User: The target is a winged helix-turn-helix domain-containing protein from Acinetobacter.

Target sequence: MSNLMNPAHIEIFKRFMAVIKAVNSLRVATRSEINKIALPNLSSRSAQRYLSELVDEGYLRYIGNPRSEYRYFITDKARELFQSLLKSGGNDA

Starting antibody Fv, numbered sequentially along each chain (H: heavy, L: light; target residues have no prefix): VH: EVQLVESGGGLVQPGRSLRLSCTTSGFTFRKSYMSWFRQAPGKGLEWVGFIRDKTKNYTAEYAAFVKGRFTISRDDSRSIAYLQMTSLKPEDTAVYYCSRGSQNDLSPVYWGQGTLVTVSS VL: DILMTQTPLSLSVTPGQPASISCKSSQSLLRFNNYNPLYWYLQKPGQSPQLLIYEASFRYSGVPERFSGSGSGTDFTLKIRRVEAEDVGVYYCMQSLQTPLTFGQGTKVEIK

The two are predicted to dock like this:
Amino acid sequence: MSNLMNPAHIEIFKRFMAVIKAVNSLRVATRSEINKIALPNLSSRSAQRYLSELVDEGYLRYIGNPRSEYRYFITDKARELFQSLLKSGGNDA
Amino acid sequence: EVQLVESGGGLVQPGRSLRLSCTTSGFTFRKSYMSWFRQAPGKGLEWVGFIRDKTKNYTAEYAAFVKGRFTISRDDSRSIAYLQMTSLKPEDTAVYYCSRGSQNDLSPVYWGQGTLVTVSS
Amino acid sequence: DILMTQTPLSLSVTPGQPASISCKSSQSLLRFNNYNPLYWYLQKPGQSPQLLIYEASFRYSGVPERFSGSGSGTDFTLKIRRVEAEDVGVYYCMQSLQTPLTFGQGTKVEIK
């Protein structure tokens, strides 16, 4: 039987969704906030590396400098891919 | 420490060409969008254009006033951005700034000190 | 193009008094998730611009708490709770919703 039902693949997807949802809810989120809410089982170094990968893939953008924590935002790419989920997390009328 | 240093400004005659350089350090240049702005003496800030990173195939956009005369380029191996200006006019006289956004963001966060370009007979 | 209009264009303030600068855009800057790509910069005499406020209301790292930004859509405000001598210069709002990136005309703040 193939590994198509591998629980690790499901957990990777859940991790991705948890991060996008957390940043969407906060609008502007620090690594520490994202780590606490979405990546509770990652060290601060591992969380920072994971967020850098999401930025490289175009799902996040940030503002900050090397002496302070970055502030993360979601991108149009994240919105377009997860529109219905992000609308559920946003402030709708 | 993030640094951007513009160079290559000077006095040039109308119709001539000039290349400005923006030498950078202290950040991952190859992942950054790079922008150029200008400020005529005693006037406000004006966007010139920007160039995206390699993941966006180095595409660039320009303000209407410079289209066809200016070209933005970059050398990721040297962490340098360039502004090639041709057919310069007196109204191009300004301090030129390079600026860095963050990855996936073109909004200027860091600015260089500027380099003065004077276009005069 | 999105026109950015600042008022006032000049402001003379007694030290320790508040200052308020308005920036209005010709169209809404509001995006999804209540983002507003509206930025405030200070250009001190003889210096290049420095970022103060990003996304309408967030202070950039190292910016004093006396600076605050507010607003959404088309109407934005920068406030300085108690102006200090080092706050003199020209303040610009800028939008990055779309190219061309556009600035307000600038507001010159002086101490009287």
């Amino acid at each position: 039987m193939s590994n198509l039902m591998n629980p690790a693949h499901i957990e990777i997807f859940k991790r991705f969704m948890a991060v996008i949802k957390a940043v969407n809810s906060l609008r502007v989120a620090t690594r520490s906030e994202i780590n606490k809410i979405a990546l509770p089982n990652l060290s601060s170094r591992s969380a920072q590396r994971y967020l850098s990968e999401l930025v490289d893939e175009g799902y996040l953008r940030y503002i900050g400098n090397p002496r302070s924590e970055y502030r993360y935002f979601i991108t149009d790419k994240a919105r377009e891919l997860f529109q219905s989920l992000l609308k559920s997390g946003g402030n709708d009328a | 420490e993030v640094q951007l240093v513009e160079s290559g400004g000077g006095l040039v005659q109308p119709g001539r060409s000039l290349r400005l350089s923006c030498t950078t350090s202290g950040f991952t240049f190859r992942k950054s969008y790079m922008s150029w702005f200008r400020q005529a003496p005693g006037k406000g800030l004006e966007w010139v254009g920007f160039i995206r990173d390699k993941t966006k195939n180095y595409t660039a956009e320009y303000a209407a006033f410079v289209k066809g005369r200016f070209t933005i380029s970059r050398d990721d191996s040297r962490s340098i951005a360039y502004l090639q200006m041709t057919s310069l006019k007196p109204e191009d006289t300004a301090v030129y700034y390079c600026s860095r956004g963050s990855q996936n963001d073109l909004s200027p966060v860091y600015w260089g000190q500027g380099t003065l370009v004077t276009v005069s007979s | 193009d999105i026109l950015m209009t600042q008022t006032p264009l000049s402001l003379s303030v007694t030290p320790g008094q508040p200052a308020s600068i308005s920036c209005k855009s010709s169209q809404s800057l509001l995006r999804f998730n209540n983002y507003n790509p509206l930025y405030w910069y200070l250009q001190k005499p003889g210096q290049s611009p420095q970022l103060l406020i990003y996304e309408a209301s967030f202070r950039y790292s190292g910016v004093p708490e006396r600076f605050s930004g507010s607003g959404s859509g088309t109407d934005f405000t920068l406030k300085i709770r108690r102006v200090e001598a080092e706050d003199v210069g020209v303040y610009y709002c800028m939008q990055s919703l779309q190219t061309p990136l556009t600035f307000g005309q600038g507001t010159k703040v002086e101490i009287k």

Model: All structures here are computed, and every verdict on binding comes from a predicted score for the interface, not a measurement.

User: What does L:N33G do in CDR-L1?

Model: It ranks far worse than the starting design, our first template. L:N33 lies against N24 and hydrogen-bonds to its backbone and to R27. With glycine, the complex cannot be modelled confidently, perhaps because the loop loses a side chain and gains flexibility.

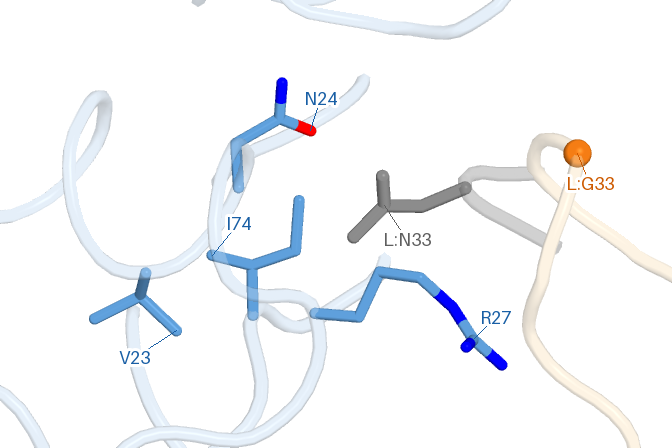
L:N33G is overlaid on the earlier pose near N24 and R27, with the old side chain gray, the new orange and target residues blue. The close-ups each come from a single predicted structure, whose polar contacts are dashed; some don't hold up in repeat predictions, and the text doesn't count them.

User: How about L:S57E in CDR-L2?

Model: Computed binding goes up, and this variant becomes the template. The serine has no stable partner, whereas the longer, negatively charged glutamate forms a salt bridge with R27 in a target loop. That pairing probably explains the gain.

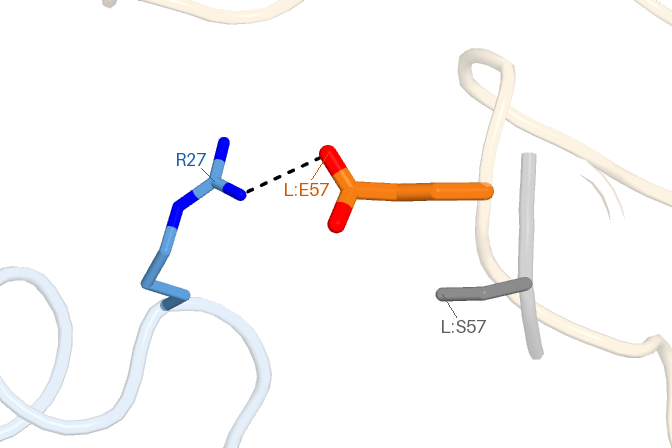
L:S57E is shown with R27.

User: What if H:S102A and H:D105S in CDR-H3 are combined with L:Y35N in CDR-L1?

Model: The variant is far inferior by the score. Alanine still touches Y62 but lacks the hydroxyl that bonds to its backbone, and H:S105 gives up the salt bridge to R61. L:N35 hydrogen-bonds to R27 without the tyrosine's packing against R27 and F73. Any of these losses could contribute.

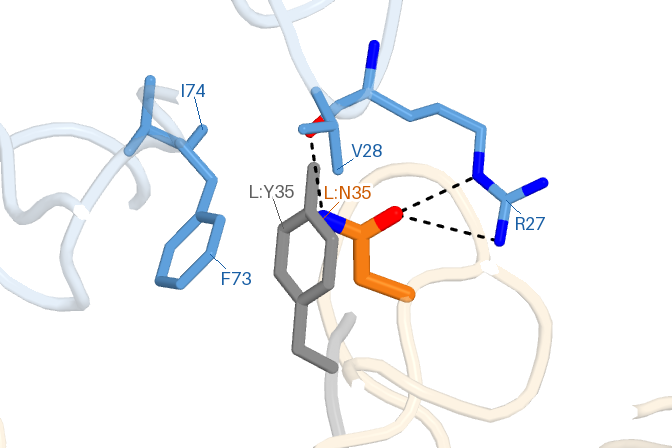
L:Y35N is shown with R27, F73 and I74.

User: And L:F32V, L:P37G and L:E57S together?

Model: They are predicted to be deleterious. The smaller valine stays against the helix bearing D76, R79 and E80, but loses Q83 and a backbone hydrogen bond to R79. Neither residue at L:37 makes a lasting contact. L:E57S undoes the earlier gain by removing the R27 salt bridge, making it a likely contributor.

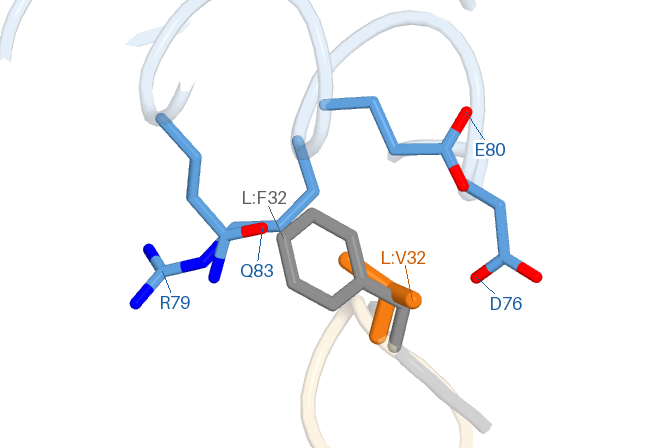
L:F32V is shown with D76, R79, E80 and Q83.

User: What about L:R31K in CDR-L1 with the framework replacement L:Y54W?

Model: Computed binding goes down sharply. Lysine preserves the salt bridge to D76, and tryptophan adds F73 to the existing I63 contact. However, L:Y35 leaves R27 and F73 for D76 and R79. The bulkier ring may crowd it out, though the two replacements cannot be separated here.

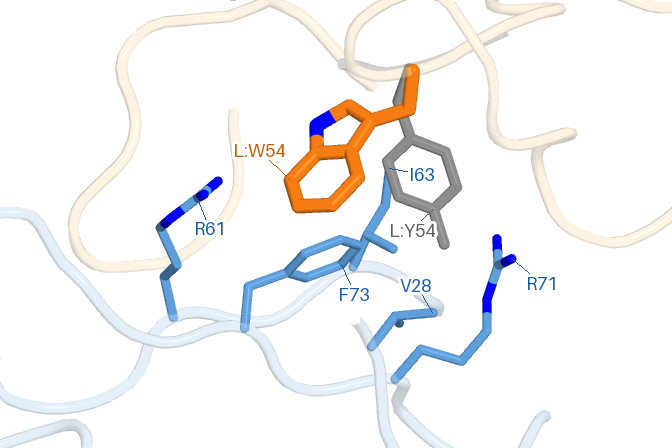
L:Y54W is shown with I63 and F73.

User: How do H:R100F, H:D105N and L:Y35D fare?

Model: They rank worse. In CDR-H3, phenylalanine loses the arginine's faint contact with Y62 and G64, and neutral H:N105 cannot keep the R61 salt bridge. L:D35 pairs with R27 and R79 but gives up the aromatic packing on R27 and F73. The new charge pairs apparently do not cover the combined losses.

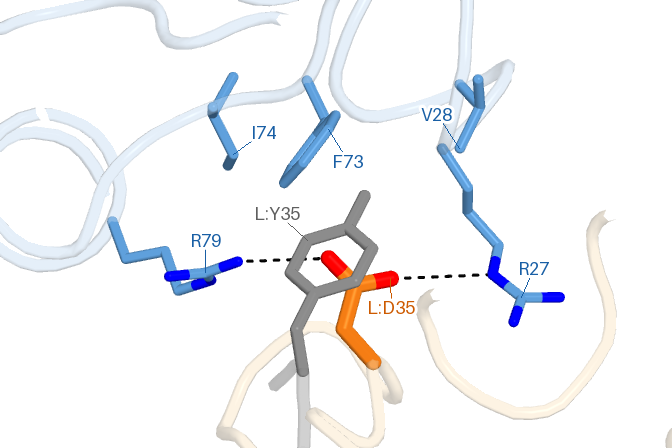
L:Y35D is shown with R27, F73 and R79.

User: Suppose L:F32V is paired with L:N33S.

Model: This is computed to be favorable, and both replacements enter the template. In the preceding template, L:N33 has come to lie along I74, T75 and D76. Serine stays there, trading a hydrogen bond to the I74 backbone for an extra one to D76. Valine keeps its contacts with D76 and R79. Smaller side chains may seat the loop better at the start of this helix, but neither earns the credit alone.

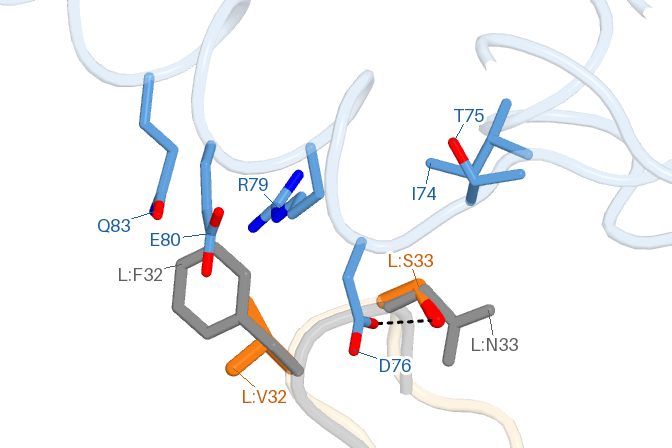
L:N33S and L:F32V are shown with I74, T75, D76 and R79.

User: What happens with H:Y110D, L:N34R and L:P37G?

Model: The variant is superior by the score, so all three carry forward. At the end of CDR-H3, H:Y110D abandons a hydrogen bond and packing with N65, while H:R100 gains a bond to the G64 backbone. L:R34 retains the backbone bond to R27 and now rests against R79, despite their like charges. L:37 still has no steady partner. These mixed changes do not clearly explain the gain.

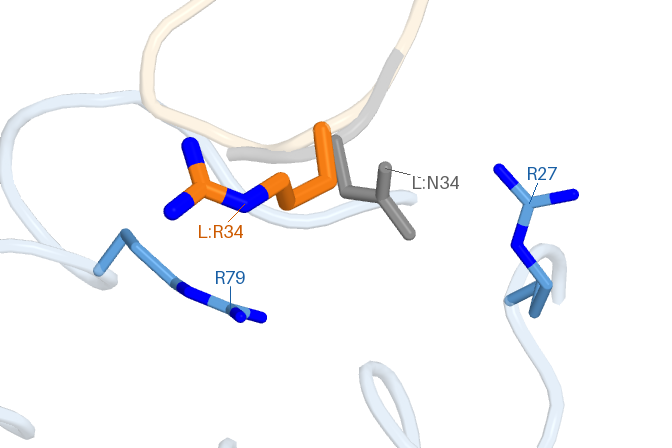
L:N34R is shown with R27 and R79.

User: And H:G26K in CDR-H1 with L:S33Y?

Model: That pair is computed to be unfavorable. H:26 only grazes P66 either way. Tyrosine touches I74 and R79 but loses the serine's hydrogen bonds to D76, and neighboring L:R34 shifts toward N24 and R27. The ring may be too large for the serine's place.

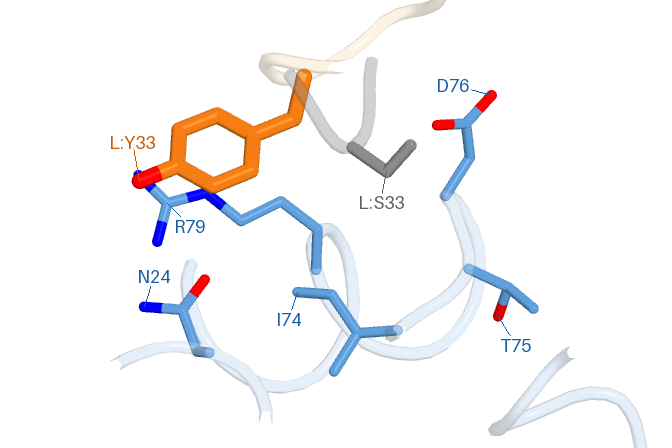
L:S33Y is shown with I74, D76 and R79.

User: What do L:Y39F, L:Y54N and L:E55K do?

Model: Computed binding goes down. L:Y39F removes only a marginal contact with R61, and L:N54 keeps I63 but loses F73. In CDR-L2, L:E55K replaces a salt-bridge partner of R61 with a positive charge. That reversal is a plausible cause, though it is not isolated.

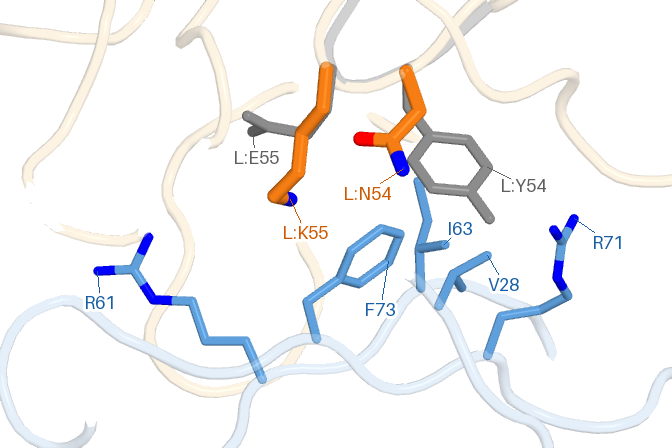
L:Y54N and L:E55K are shown with R61, I63 and F73.

User: How about H:S102D, L:E55S and L:E57A?

Model: They are predicted to be strongly deleterious. The salt bridges from L:E55 to R61 and from L:E57 to R27 both vanish, as does L:E55's packing on F73. H:D102 still touches Y62 but no longer bonds to its backbone. Losing several polar anchors together probably explains the size of the drop.

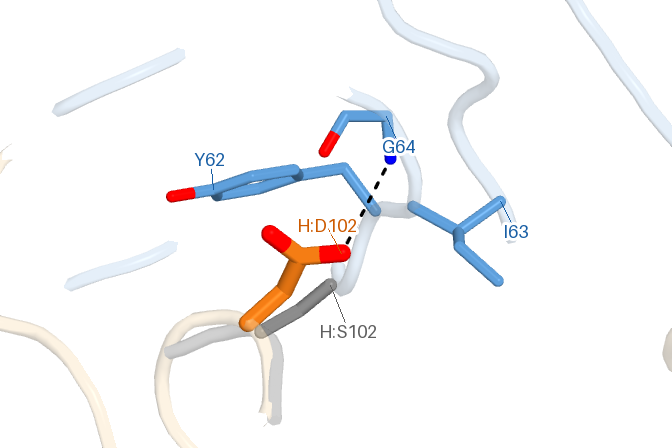
H:S102D is shown with Y62, I63 and G64.

User: What does H:K31Y do in CDR-H1?

Model: It is predicted to be neutral, and the template stays. The lysine's salt bridge to the helix residue D56 disappears, and tyrosine finds no regular partner. The bridge seems to contribute little, perhaps because water competes for it.

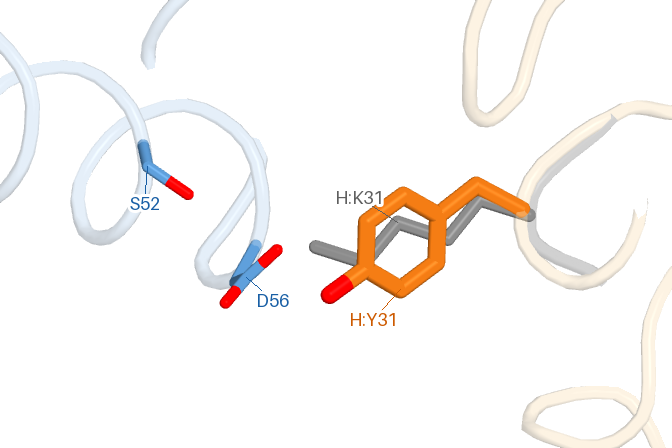
H:K31Y is shown with S52 and D56.

User: And H:Q103L with L:R31I?

Model: The variant ranks far worse, and its pose is too uncertain to read contacts from. In the template, H:Q103 of CDR-H3 lies against V55 and Y62 and hydrogen-bonds to D56, a bond leucine's side chain cannot make. L:R31 sits near the like-charged R61, yet any relief from removing that charge does not rescue the pair. Which replacement matters more is unknown.

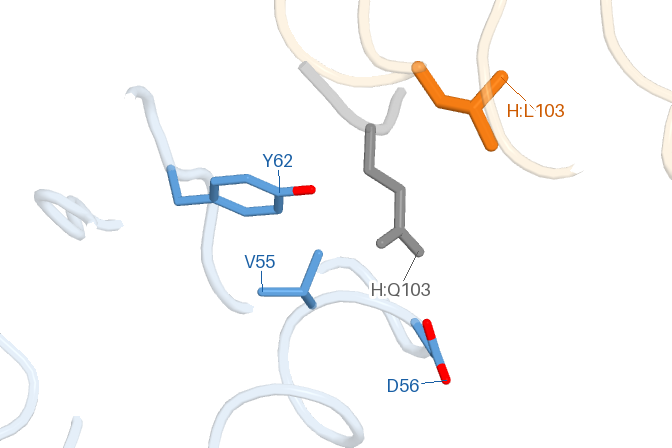
H:Q103L is overlaid on the earlier pose with V55, D56 and Y62.

User: What about H:S102T, L:Y39D and L:E57K?

Model: The combination is inferior by the score. Threonine retains a hydroxyl and both the bond and packing with Y62, while L:D39 loses the faint R61 contact. L:K57 cannot pair with R27, which L:F58 also stops touching. That loss is a likely contributor, though burying a charge at L:39 could also cost something.

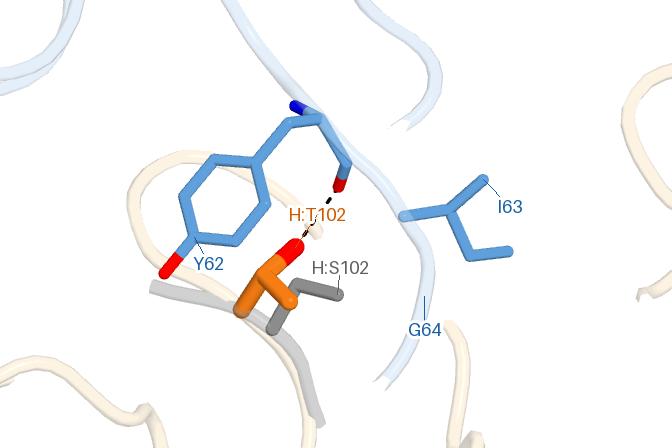
H:S102T is shown with Y62, I63 and G64.

User: What does H:D105G do alone?

Model: It is computed to be unfavorable. The R61 salt bridge goes, along with H:S102's packing on Y62 and H:Q103's bond to D56. The aspartate may therefore both pair with the target strand and steady CDR-H3. Its serine and asparagine replacements also lose that bridge, in variants that rank worse.

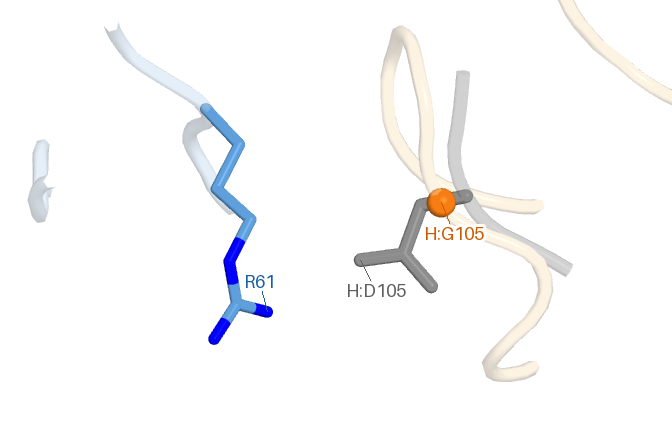
H:D105G is shown with R61.

User: And L:S33I alone?

Model: Computed binding goes down. Isoleucine touches only R79, giving up the serine's place along I74, T75 and D76 and its hydrogen bonds to D76. L:Y35 also loses I74. With the glycine and tyrosine variants, this suggests the position suits a small polar side chain.

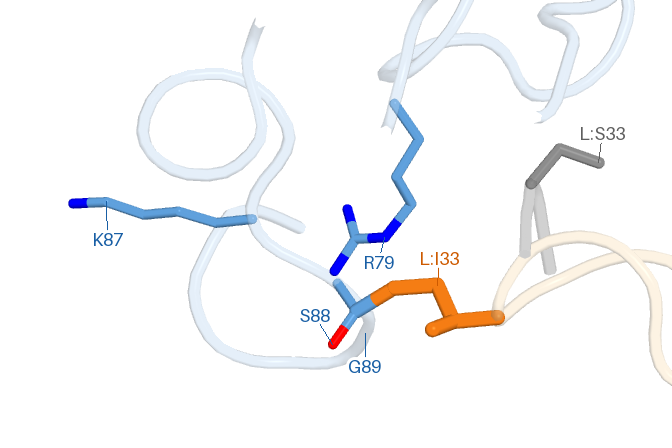
L:S33I is shown with R79, K87 and S88, with the old binder overlaid on the new pose.

User: How does H:K31H fare?

Model: It ranks about the same, so the template is unchanged. Histidine, shorter and mostly uncharged, loses the D56 salt bridge and makes no stable contact. As with tyrosine, the bridge appears dispensable.

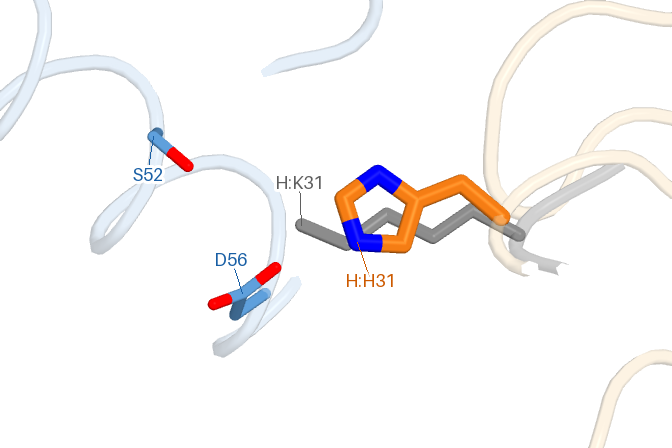
H:K31H is shown with S52 and D56.

User: Which design is best overall?

Model: The template carrying H:Y110D, L:F32V, L:N33S, L:N34R, L:P37G and L:S57E ranks far better than the start, and its interface is predicted with confidence.

Its sequence is: VH: EVQLVESGGGLVQPGRSLRLSCTTSGFTFRKSYMSWFRQAPGKGLEWVGFIRDKTKNYTAEYAAFVKGRFTISRDDSRSIAYLQMTSLKPEDTAVYYCSRGSQNDLSPVDWGQGTLVTVSS VL: DILMTQTPLSLSVTPGQPASISCKSSQSLLRVSRYNGLYWYLQKPGQSPQLLIYEAEFRYSGVPERFSGSGSGTDFTLKIRRVEAEDVGVYYCMQSLQTPLTFGQGTKVEIK

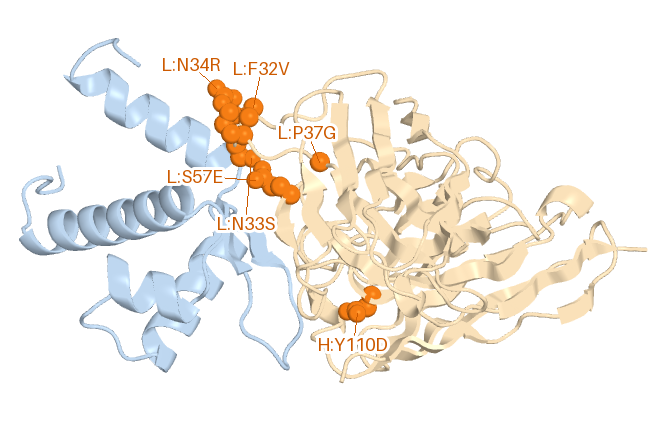
The whole final complex has the target in pale blue, the binder in pale orange and side chains that differ from the start as orange spheres.

User: What does this target want from a binder?

Model: The predictions favor acidic side chains facing its arginines: L:E57 for R27, and H:D105 and L:E55 for R61. Single replacements support L:E57 and H:D105, while the case for L:E55 comes from combinations. They also favor a small polar residue at L:33, where serine bonds to D76, here alongside valine at L:32.

With less certainty, they favor a hydroxyl at H:102 for the Y62 backbone, a hydrogen-bonding side chain at H:103 for D56, and tyrosines at L:35 and L:54 over the hydrophobic strand surface of I63, F73 and I74. H:31 tolerates losing its salt bridge.

The predictions argue against removing or reversing those acidic charges, placing glycine or a bulky residue at L:33, and trading L:Y35's ring for a short polar side chain.